# Reading a minibinder's interface with a DUF6176 family protein

The starting design is a 74-residue minibinder that rests two helices against its target, a DUF6176 family protein from an unclassified Halobaculum.

Target sequence: MADVVSTRERVEPGCEDRLREWMAEVKRRESEAMETLAHEGMVAEAAFLDEQPEATYLMYYMEAEDLDEVYEAFRSSPYEIDREHAAVVDEVLADDQPDEQPELLCHAVNGGAVDERDGGFSPGGVESDGAGSDGVESSGAESRESEDGADDE

Starting design: SPDDDEEFTIFLPLMNESFILNRKDYEFYLGIVEFARAKVARRAGPGGPISEEAVNRVVMNAFKRDFPPILRRR

Predicted structure:
């Protein structure tokens, strides 16, 4: 059975464009980003920038067969893009965060559709010009991308 | 290390909780601490004092981000 999590963390005021630029860079480096998802065992991932009157939030949705494995793979990742991602997120997320994160109320999977998906990023969900959200292609593989580059020994 | 069964205990004050980490996760945690101190130092400015409370908060947030409750309940 798949593990599902969503996160919502406040972005440091003034860092929104830095985050957008980083996510655009992740999309330009799609080949490496897709390799990290395969390495982690991530099934589906989306990242959102949620702009509200009081603050802007970085939100993630992540689905994997084993999220423990996803996070472990991320923390031990040999990919430079993962270390860069962790550094950007650590810098752009605010120091004050609520203790609470989104509660999963329901998760439904259409088994027929899942069995037909390619393993990896969809070209239609990524950097075609004027393409949709940055979240689908971005390796926002982690609501936990803060620590990619901490250990490279 | 020829033996990867080393265990490291860390304590996060703002969570009032201890965790046992293997070496790879401990090295990752040390990276979190180093980052947190650098971030707080930049915010304090040149020569400014580093608030341990601020460091602890950045560490807690980064730790919760990269070691979610699912992993800690195993």
């Amino acid at each position: 059975m798949a593990d599902v999590v969503s996160t919502r963390e406040r972005v440091e005021p003034g860092c929104e464009d830095r985050l957008r630029e980083w996510m655009a860079e992740v999309k330009r480096r799609e080949s490496e980003a897709m390799e990290t998802l395969a390495h982690e065992g991530m099934v589906a991932e989306a990242a959102f920038l949620d702009e509200q009157p009081e603050a802007t939030y970085l939100m993630y949705y992540m689905e994997a067969e084993d999220l423990d494995e996803v996070y472990e793979a991320f923390r031990s990742s040999p990919y430079e893009i993962d270390r860069e991602h962790a550094a950007v997120v650590d810098e752009v997320l605010a120091d004050d965060q609520p203790d609470e994160q989104p509660e999963l109320l329901c998760h439904a999977v259409n088994g027929g559709a899942v069995d037909e998906r390619d393993g990896g990023f969809s070209p239609g969900g990524v950097e075609s010009d004027g393409a949709g959200s940055d979240g689908v292609e971005s390796s926002g593989a982690e609501s936990r991308e803060s620590e990619d580059g901490a250990d490279d020994e | 290390s020829p033996d990867d069964d080393e265990e490291f205990t860390i304590f996060l004050p703002l969570m009032n909780e201890s965790f046992i980490l293997n070496r790879k996760d401990y090295e990752f945690y040390l990276g979190i601490v180093e980052f947190a101190r650098a971030k707080v130092a930049r915010r304090a400015g040149p020569g400014g004092p580093i608030s341990e409370e601020a460091v602890n908060r950045v560490v807690m947030n980064a730790f919760k981000r990269d070691f979610p409750p699912i992993l800690r309940r195993r």

On the binder's first helix, D25 and F28 meet target R75, F35 lies against target D90 and E91, and K39, R42 and R43 form salt bridges with target E91 or D95. On the second, R65 pairs with target E9 and D90, while D66, F67 and P68 sit by target R75 or Y71.

All structures and binding effects here are computed estimates, unchecked by experiment. Each candidate is built from the best design so far and compared with it, and its substitutions carry forward only if it does better.

## Candidate 1

Problem: What does D25E+R65A do to the starting design?

Solution: The modelled interface deteriorates sharply, and no reliable pose emerges. Alanine cannot reproduce binder R65's salt bridges to target E9 and D90, whereas glutamate keeps the charge that pairs with target R75. The lost arginine is thus the likelier cause, though neither substitution is isolated.

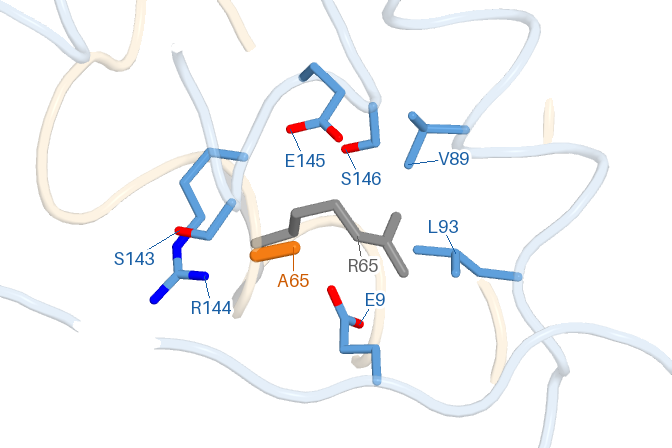
R65A is overlaid on the earlier pose near target E9, V89 and L93, with the old side chain gray, the new one orange and target residues blue. Dashes in these pictures mark polar contacts in a single prediction; some don't hold up in repeat predictions, and the text doesn't count them.

## Candidate 2

Problem: How does K39R+R42Q+I70V fare?

Solution: It underperforms in silico, with a shifted pose. Binder R39 keeps the salt bridge to target D95 and the hydrogen bond to target D90's backbone, but loses the one to L93's. Neutral Q42 gives up the salt bridge to target E91. These losses probably matter more than binder position 70, which has no lasting contact in either form.

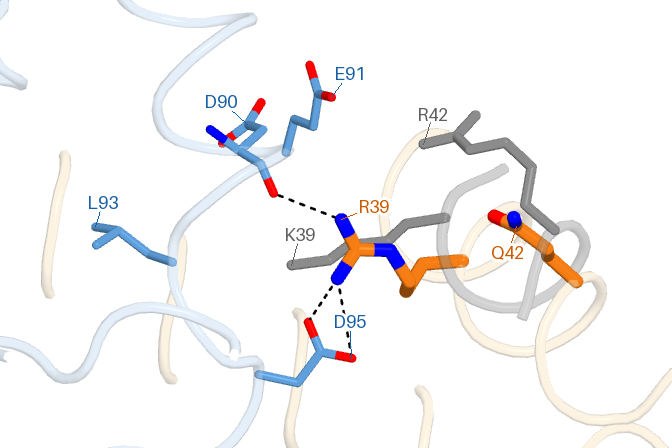
K39R and R42Q appear with target D90, E91, L93 and D95.

## Candidate 3

Problem: What follows from F28Y+I32Y+R43Y on the first helix?

Solution: The candidate is inferior by the score. Binder Y28 still lies against target R75 and Y32 newly reaches target D90, but Y43 only grazes target D95, where arginine makes a salt bridge. The pose moves, and binder K39 loses its hydrogen bond to target L93. Added packing apparently fails to repay the polar losses.

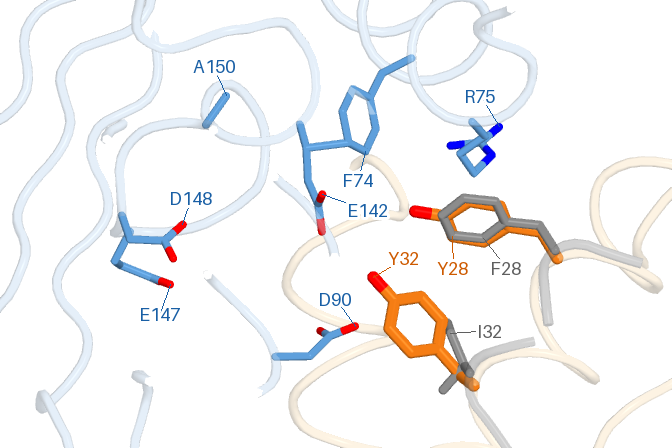
F28Y and I32Y are shown with target F74, R75 and D90.

## Candidate 4

Problem: How does the design respond to F28K+R74Y?

Solution: It underperforms badly in silico and cannot be placed with confidence. Binder R74 is a loop residue without a steady partner, whereas F28 rests on target R75. Lysine at 28 plausibly trades that packing for repulsion between positive charges.

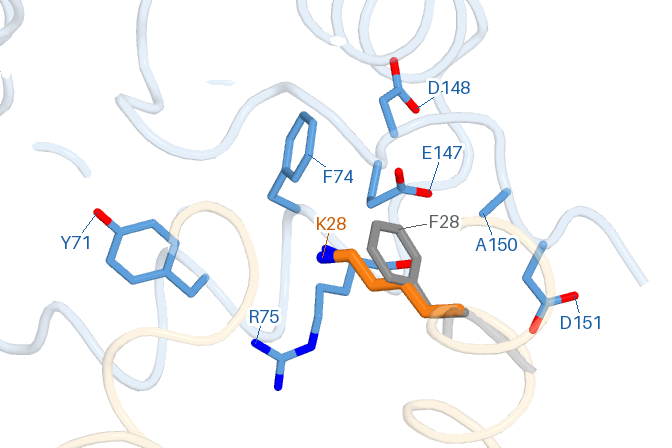
F28K is laid onto the earlier pose beside target Y71, F74 and R75.

## Candidate 5

Problem: What is the effect of G31L+F67E?

Solution: The pair is computed to be strongly unfavorable, leaving the pose uncertain. Binder G31 has no regular contact to lose, but F67 lies against target R75. Glutamate complements arginine's charge yet lacks the ring's broad surface, which may be what counts here.

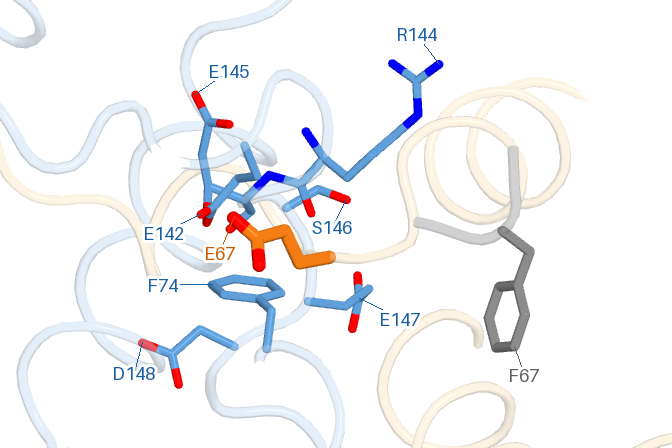
F67E is overlaid on the earlier pose near target F74, R144 and E145.

## Candidate 6

Problem: What happens with G31F alone?

Solution: The modelled interface improves, and G31F is carried forward. Where glycine offers no side chain, the ring reaches target R83 and A86. The pose adjusts, bringing binder K24 against target S76 and binder F28 against target R83. The phenylalanine seems to fill unused space between the proteins.

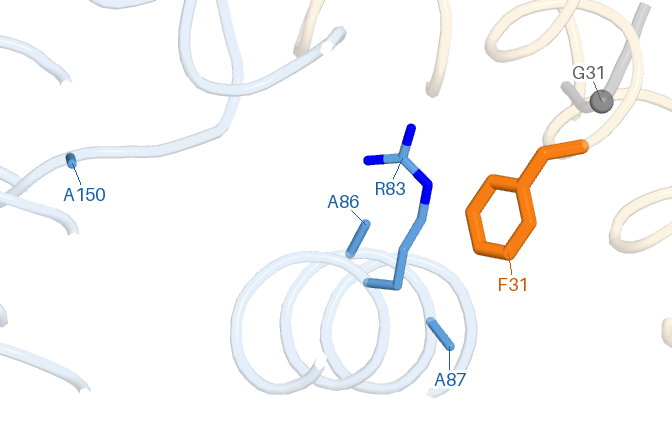
G31F is shown with target R83, A86 and A87.

## Candidate 7

Problem: How does F67Q compare with the best design so far?

Solution: It is far inferior by the score, with no dependable pose. This single substitution isolates binder F67, suggesting that a flexible polar amide cannot replace the aromatic face it presents to target R75.

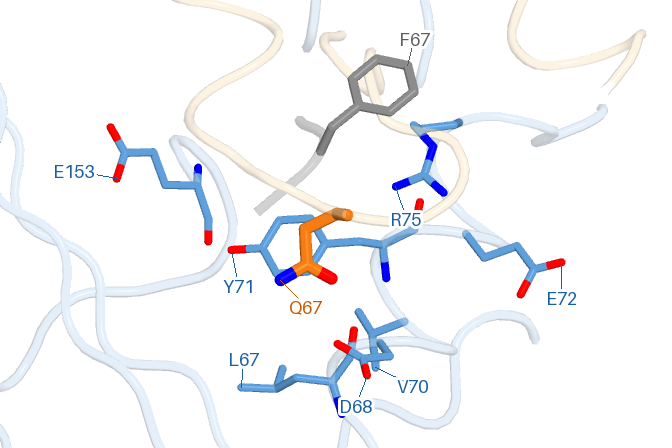
F67Q is laid onto the earlier pose near target Y71, E72 and R75.

## Candidate 8

Problem: What comes of Y29F+F35R+P69F?

Solution: The candidate is about level in silico and is not kept. Binder R35 exchanges packing on target E91 for A86 and A87 and adds a salt bridge to target D90. Binder F69 adds target L67 to its neighbors, binder K64 pairs with target D99, and position 29 stays unengaged. The contacts do not explain why nothing is gained.

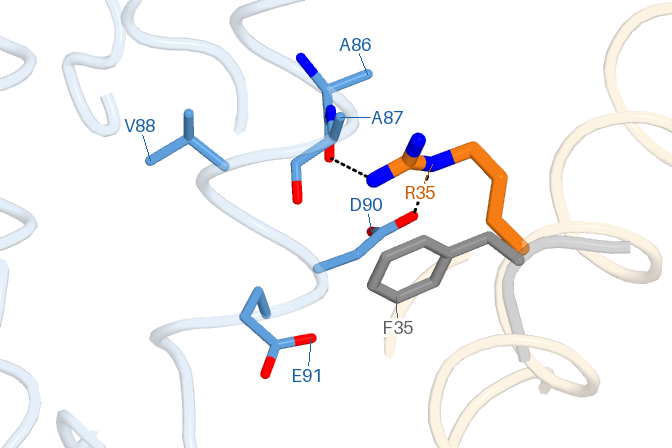
F35R appears with target A86, A87, D90 and E91.

## Candidate 9

Problem: Where does F31M+K39A+A62L lead?

Solution: The modelled interface deteriorates greatly, and the placement becomes unreliable. The binder loses both its ring against target R83 and A86 and the lysine that links target D95 with the D90 and L93 backbone. Leucine might also crowd target D90, which binder A62 just brushes. Any of these could contribute.

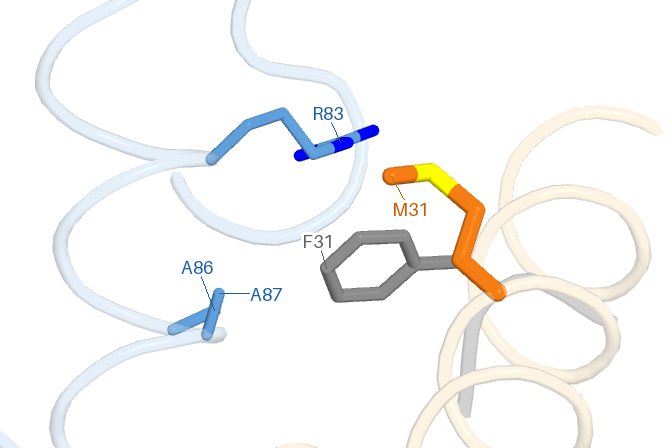
F31M is overlaid on the earlier pose beside target R83, A86 and A87.

## Candidate 10

Problem: What does F31D+F35R+F67N do?

Solution: It is computed to be highly unfavorable, without a trustworthy pose. Three binder rings that cover target residues, including R83, D90 and R75, become polar side chains. Given candidate 7, losing F67 may be enough by itself.

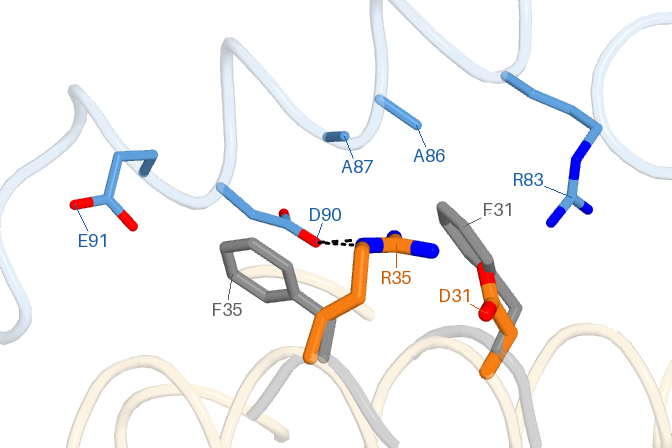
F35R and F31D are shown with target R83, A86, A87, D90 and E91.

## Candidate 11

Problem: How does F28A+R65K+R72L turn out?

Solution: It underperforms by a wide margin in silico, and its pose is unresolved. Alanine removes the ring lying on target R75 and R83. Lysine keeps the charge at binder position 65 but may not span target E9 and D90 as arginine's forked tip does. Binder R72 has no steady contact to forfeit.

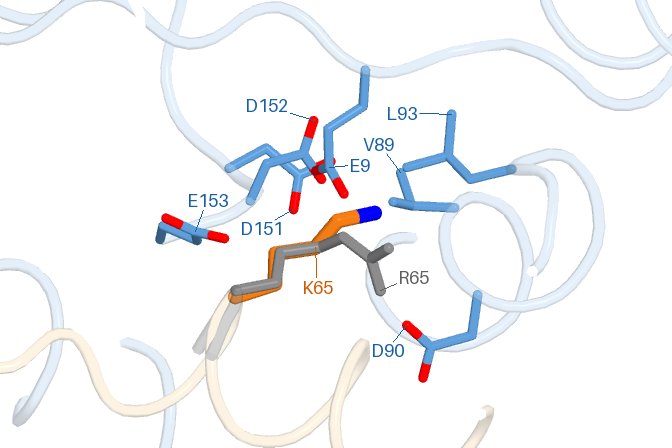
R65K is laid onto the earlier pose near target E9, V89, D90 and L93.

## Candidate 12

Problem: What is the result of R42A+V58A+R65S?

Solution: The candidate is markedly inferior by the score and finds no convincing pose. Small neutral side chains cannot sustain the salt bridges to target E91, E9 and D90. That probably outweighs trimming binder V58, which only skims target D95.

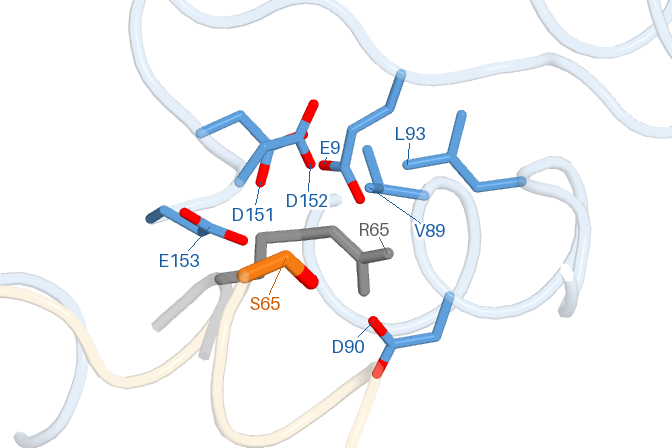
R65S is overlaid on the earlier pose with target E9, V89, D90 and L93.

## Candidate 13

Problem: How does R72Y fare on its own?

Solution: The modelled interface is essentially unchanged, so the binder keeps R72. Neither side chain holds a contact with the target, which fits the neutral result.

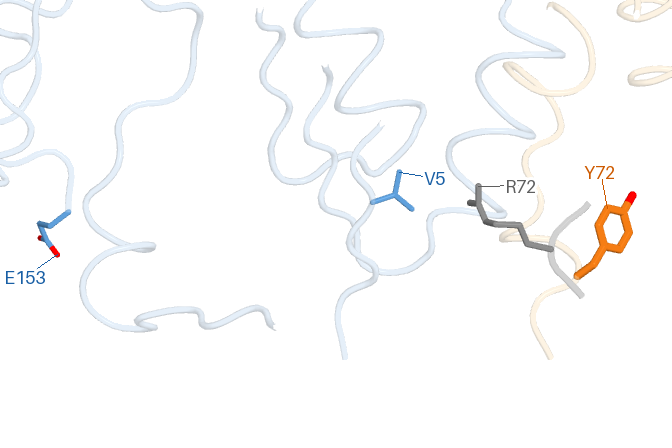
R72Y appears with target V5 and E153.

## Candidate 14

Problem: What follows from F28I+R65K+F67E?

Solution: The combination is computed to be very unfavorable, with no secure placement. Both binder rings against target R75 disappear, along with the arginine that bridges target E9 and D90. Their separate costs cannot be told apart.

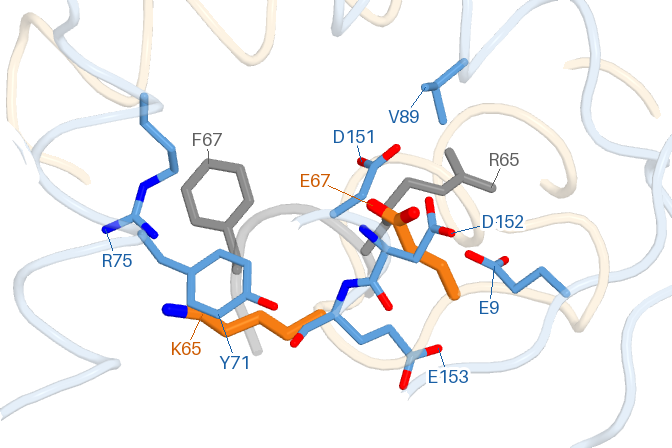
R65K and F67E are laid onto the earlier pose near target E9, Y71, R75 and V89.

## Candidate 15

Problem: What happens with E6R+P68A?

Solution: It outperforms the best design so far in silico, and both substitutions are kept. Binder A68 touches target Y71 just as proline does, loop position 6 still has no steady contact, and the pose shifts. The contacts leave the gain unexplained. Alanine may ease the helix backbone, or added positive charge may suit this acidic target.

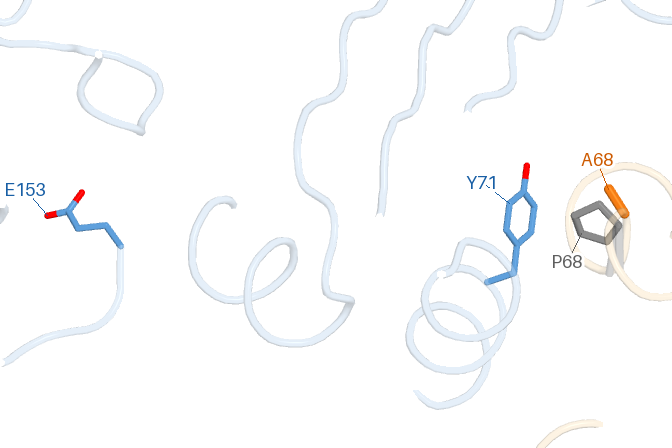
P68A is shown with target Y71 and E153.

## Candidate 16

Problem: How does the design respond to F28M+N61Y+F67P?

Solution: The modelled interface deteriorates severely, leaving the pose in doubt. The rings beside target R75 are again removed, and proline may distort the second helix. Bulky tyrosine also replaces binder N61, which hydrogen-bonds to the backbone of target D95.

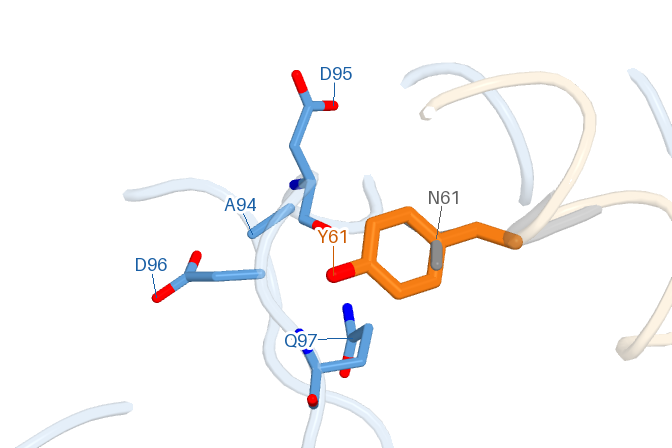
N61Y is overlaid on the earlier pose beside target A94, D95, D96 and Q97.

## Candidate 17

Problem: What does F28N do alone?

Solution: It underperforms heavily in silico and yields no reliable pose. Binder F28 now nestles against target F74, R75 and R83, and a small polar amide presumably cannot cover that surface.

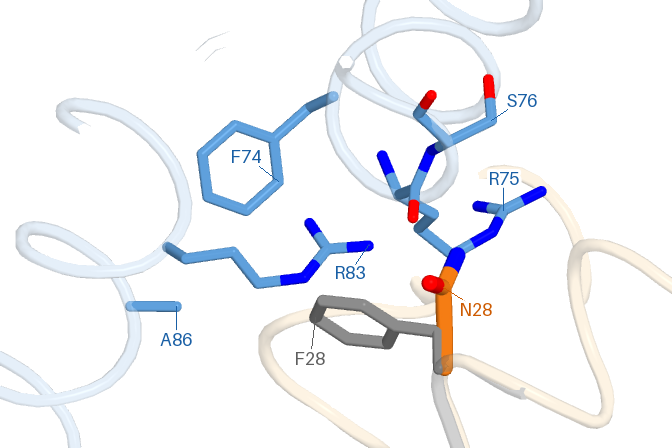
F28N is laid onto the earlier pose near target F74, R75 and R83.

## Candidate 18

Problem: What comes of F35L+A62S+D66N?

Solution: The candidate is superior by the score, and all three substitutions carry forward. Binder S62 turns a glancing contact with target D90 into a hydrogen bond. N66 keeps the backbone hydrogen bond to target R75 while removing a negative charge near target D90. L35 still covers target A87 and D90 but leaves E91, and binder F31 parts from target A86. Better surroundings for target D90 are a plausible cause, though no substitution is isolated.

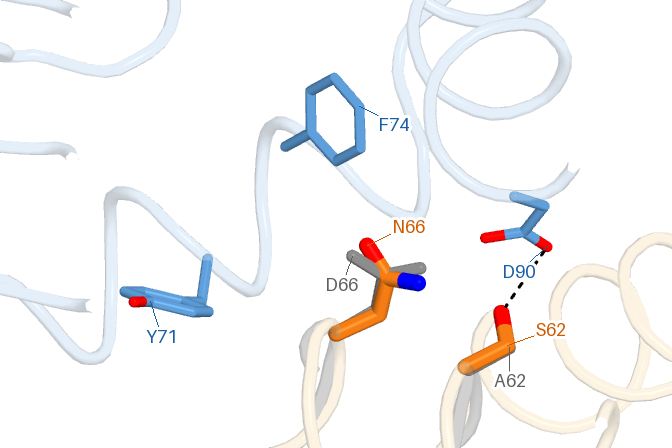
D66N and A62S appear with target Y71, F74 and D90.

## Candidate 19

Problem: How does F28H compare?

Solution: It is computed to be unfavorable, so the binder keeps F28. Histidine stays against target R75 and adds a hydrogen bond to its backbone, but loses target F74 and R83. The new bond appears to be worth less than phenylalanine's wider packing.

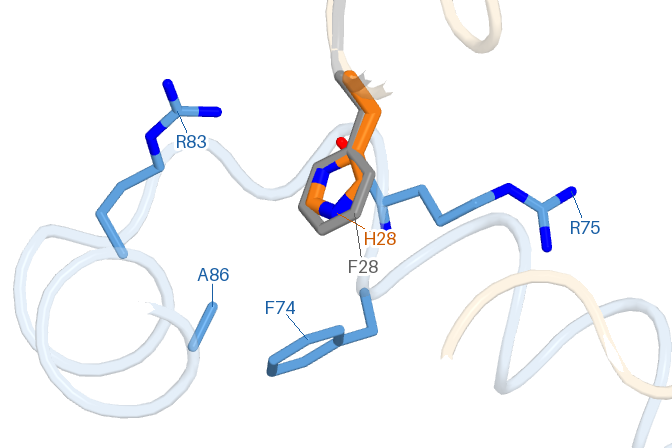
F28H is shown with target F74, R75, R83 and A86.

## What the predictions favor

The overall best is candidate 18, which carries E6R+G31F+F35L+A62S+D66N+P68A. It far outperforms the starting design in silico, and its interface is predicted with confidence.

Final design: SPDDDREFTIFLPLMNESFILNRKDYEFYLFIVELARAKVARRAGPGGPISEEAVNRVVMNSFKRNFAPILRRR

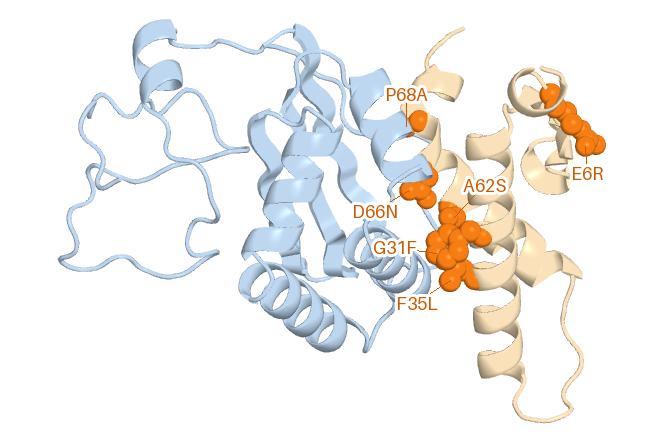
The final complex shows the target in pale blue and the binder in pale orange, with side chains that differ from the start as orange spheres.

Around target R75 and R83, the predictions favor phenylalanine at binder positions 28, 31 and 67, each supported by a single substitution. Binder D25 adds a salt bridge to target R75, while A68 and P69 rest on target Y71.

Against the target's acidic E9, D90, E91 and D95, they favor long, positive side chains at binder K39, R42, R43 and R65, although that evidence comes from combined substitutions. Near target D90, the preferred combination is leucine at 35, a small hydrogen-bonding residue at 62 and a neutral amide at 66. Binder N61 holds the backbone of target D95.

The predictions discourage polar replacements for binder F28 or F67, even ones that promise a hydrogen bond or an opposite charge. They also discourage giving up the salt bridges or K39's hydrogen bonds to the target backbone, since extra contacts elsewhere do not reliably improve predicted binding.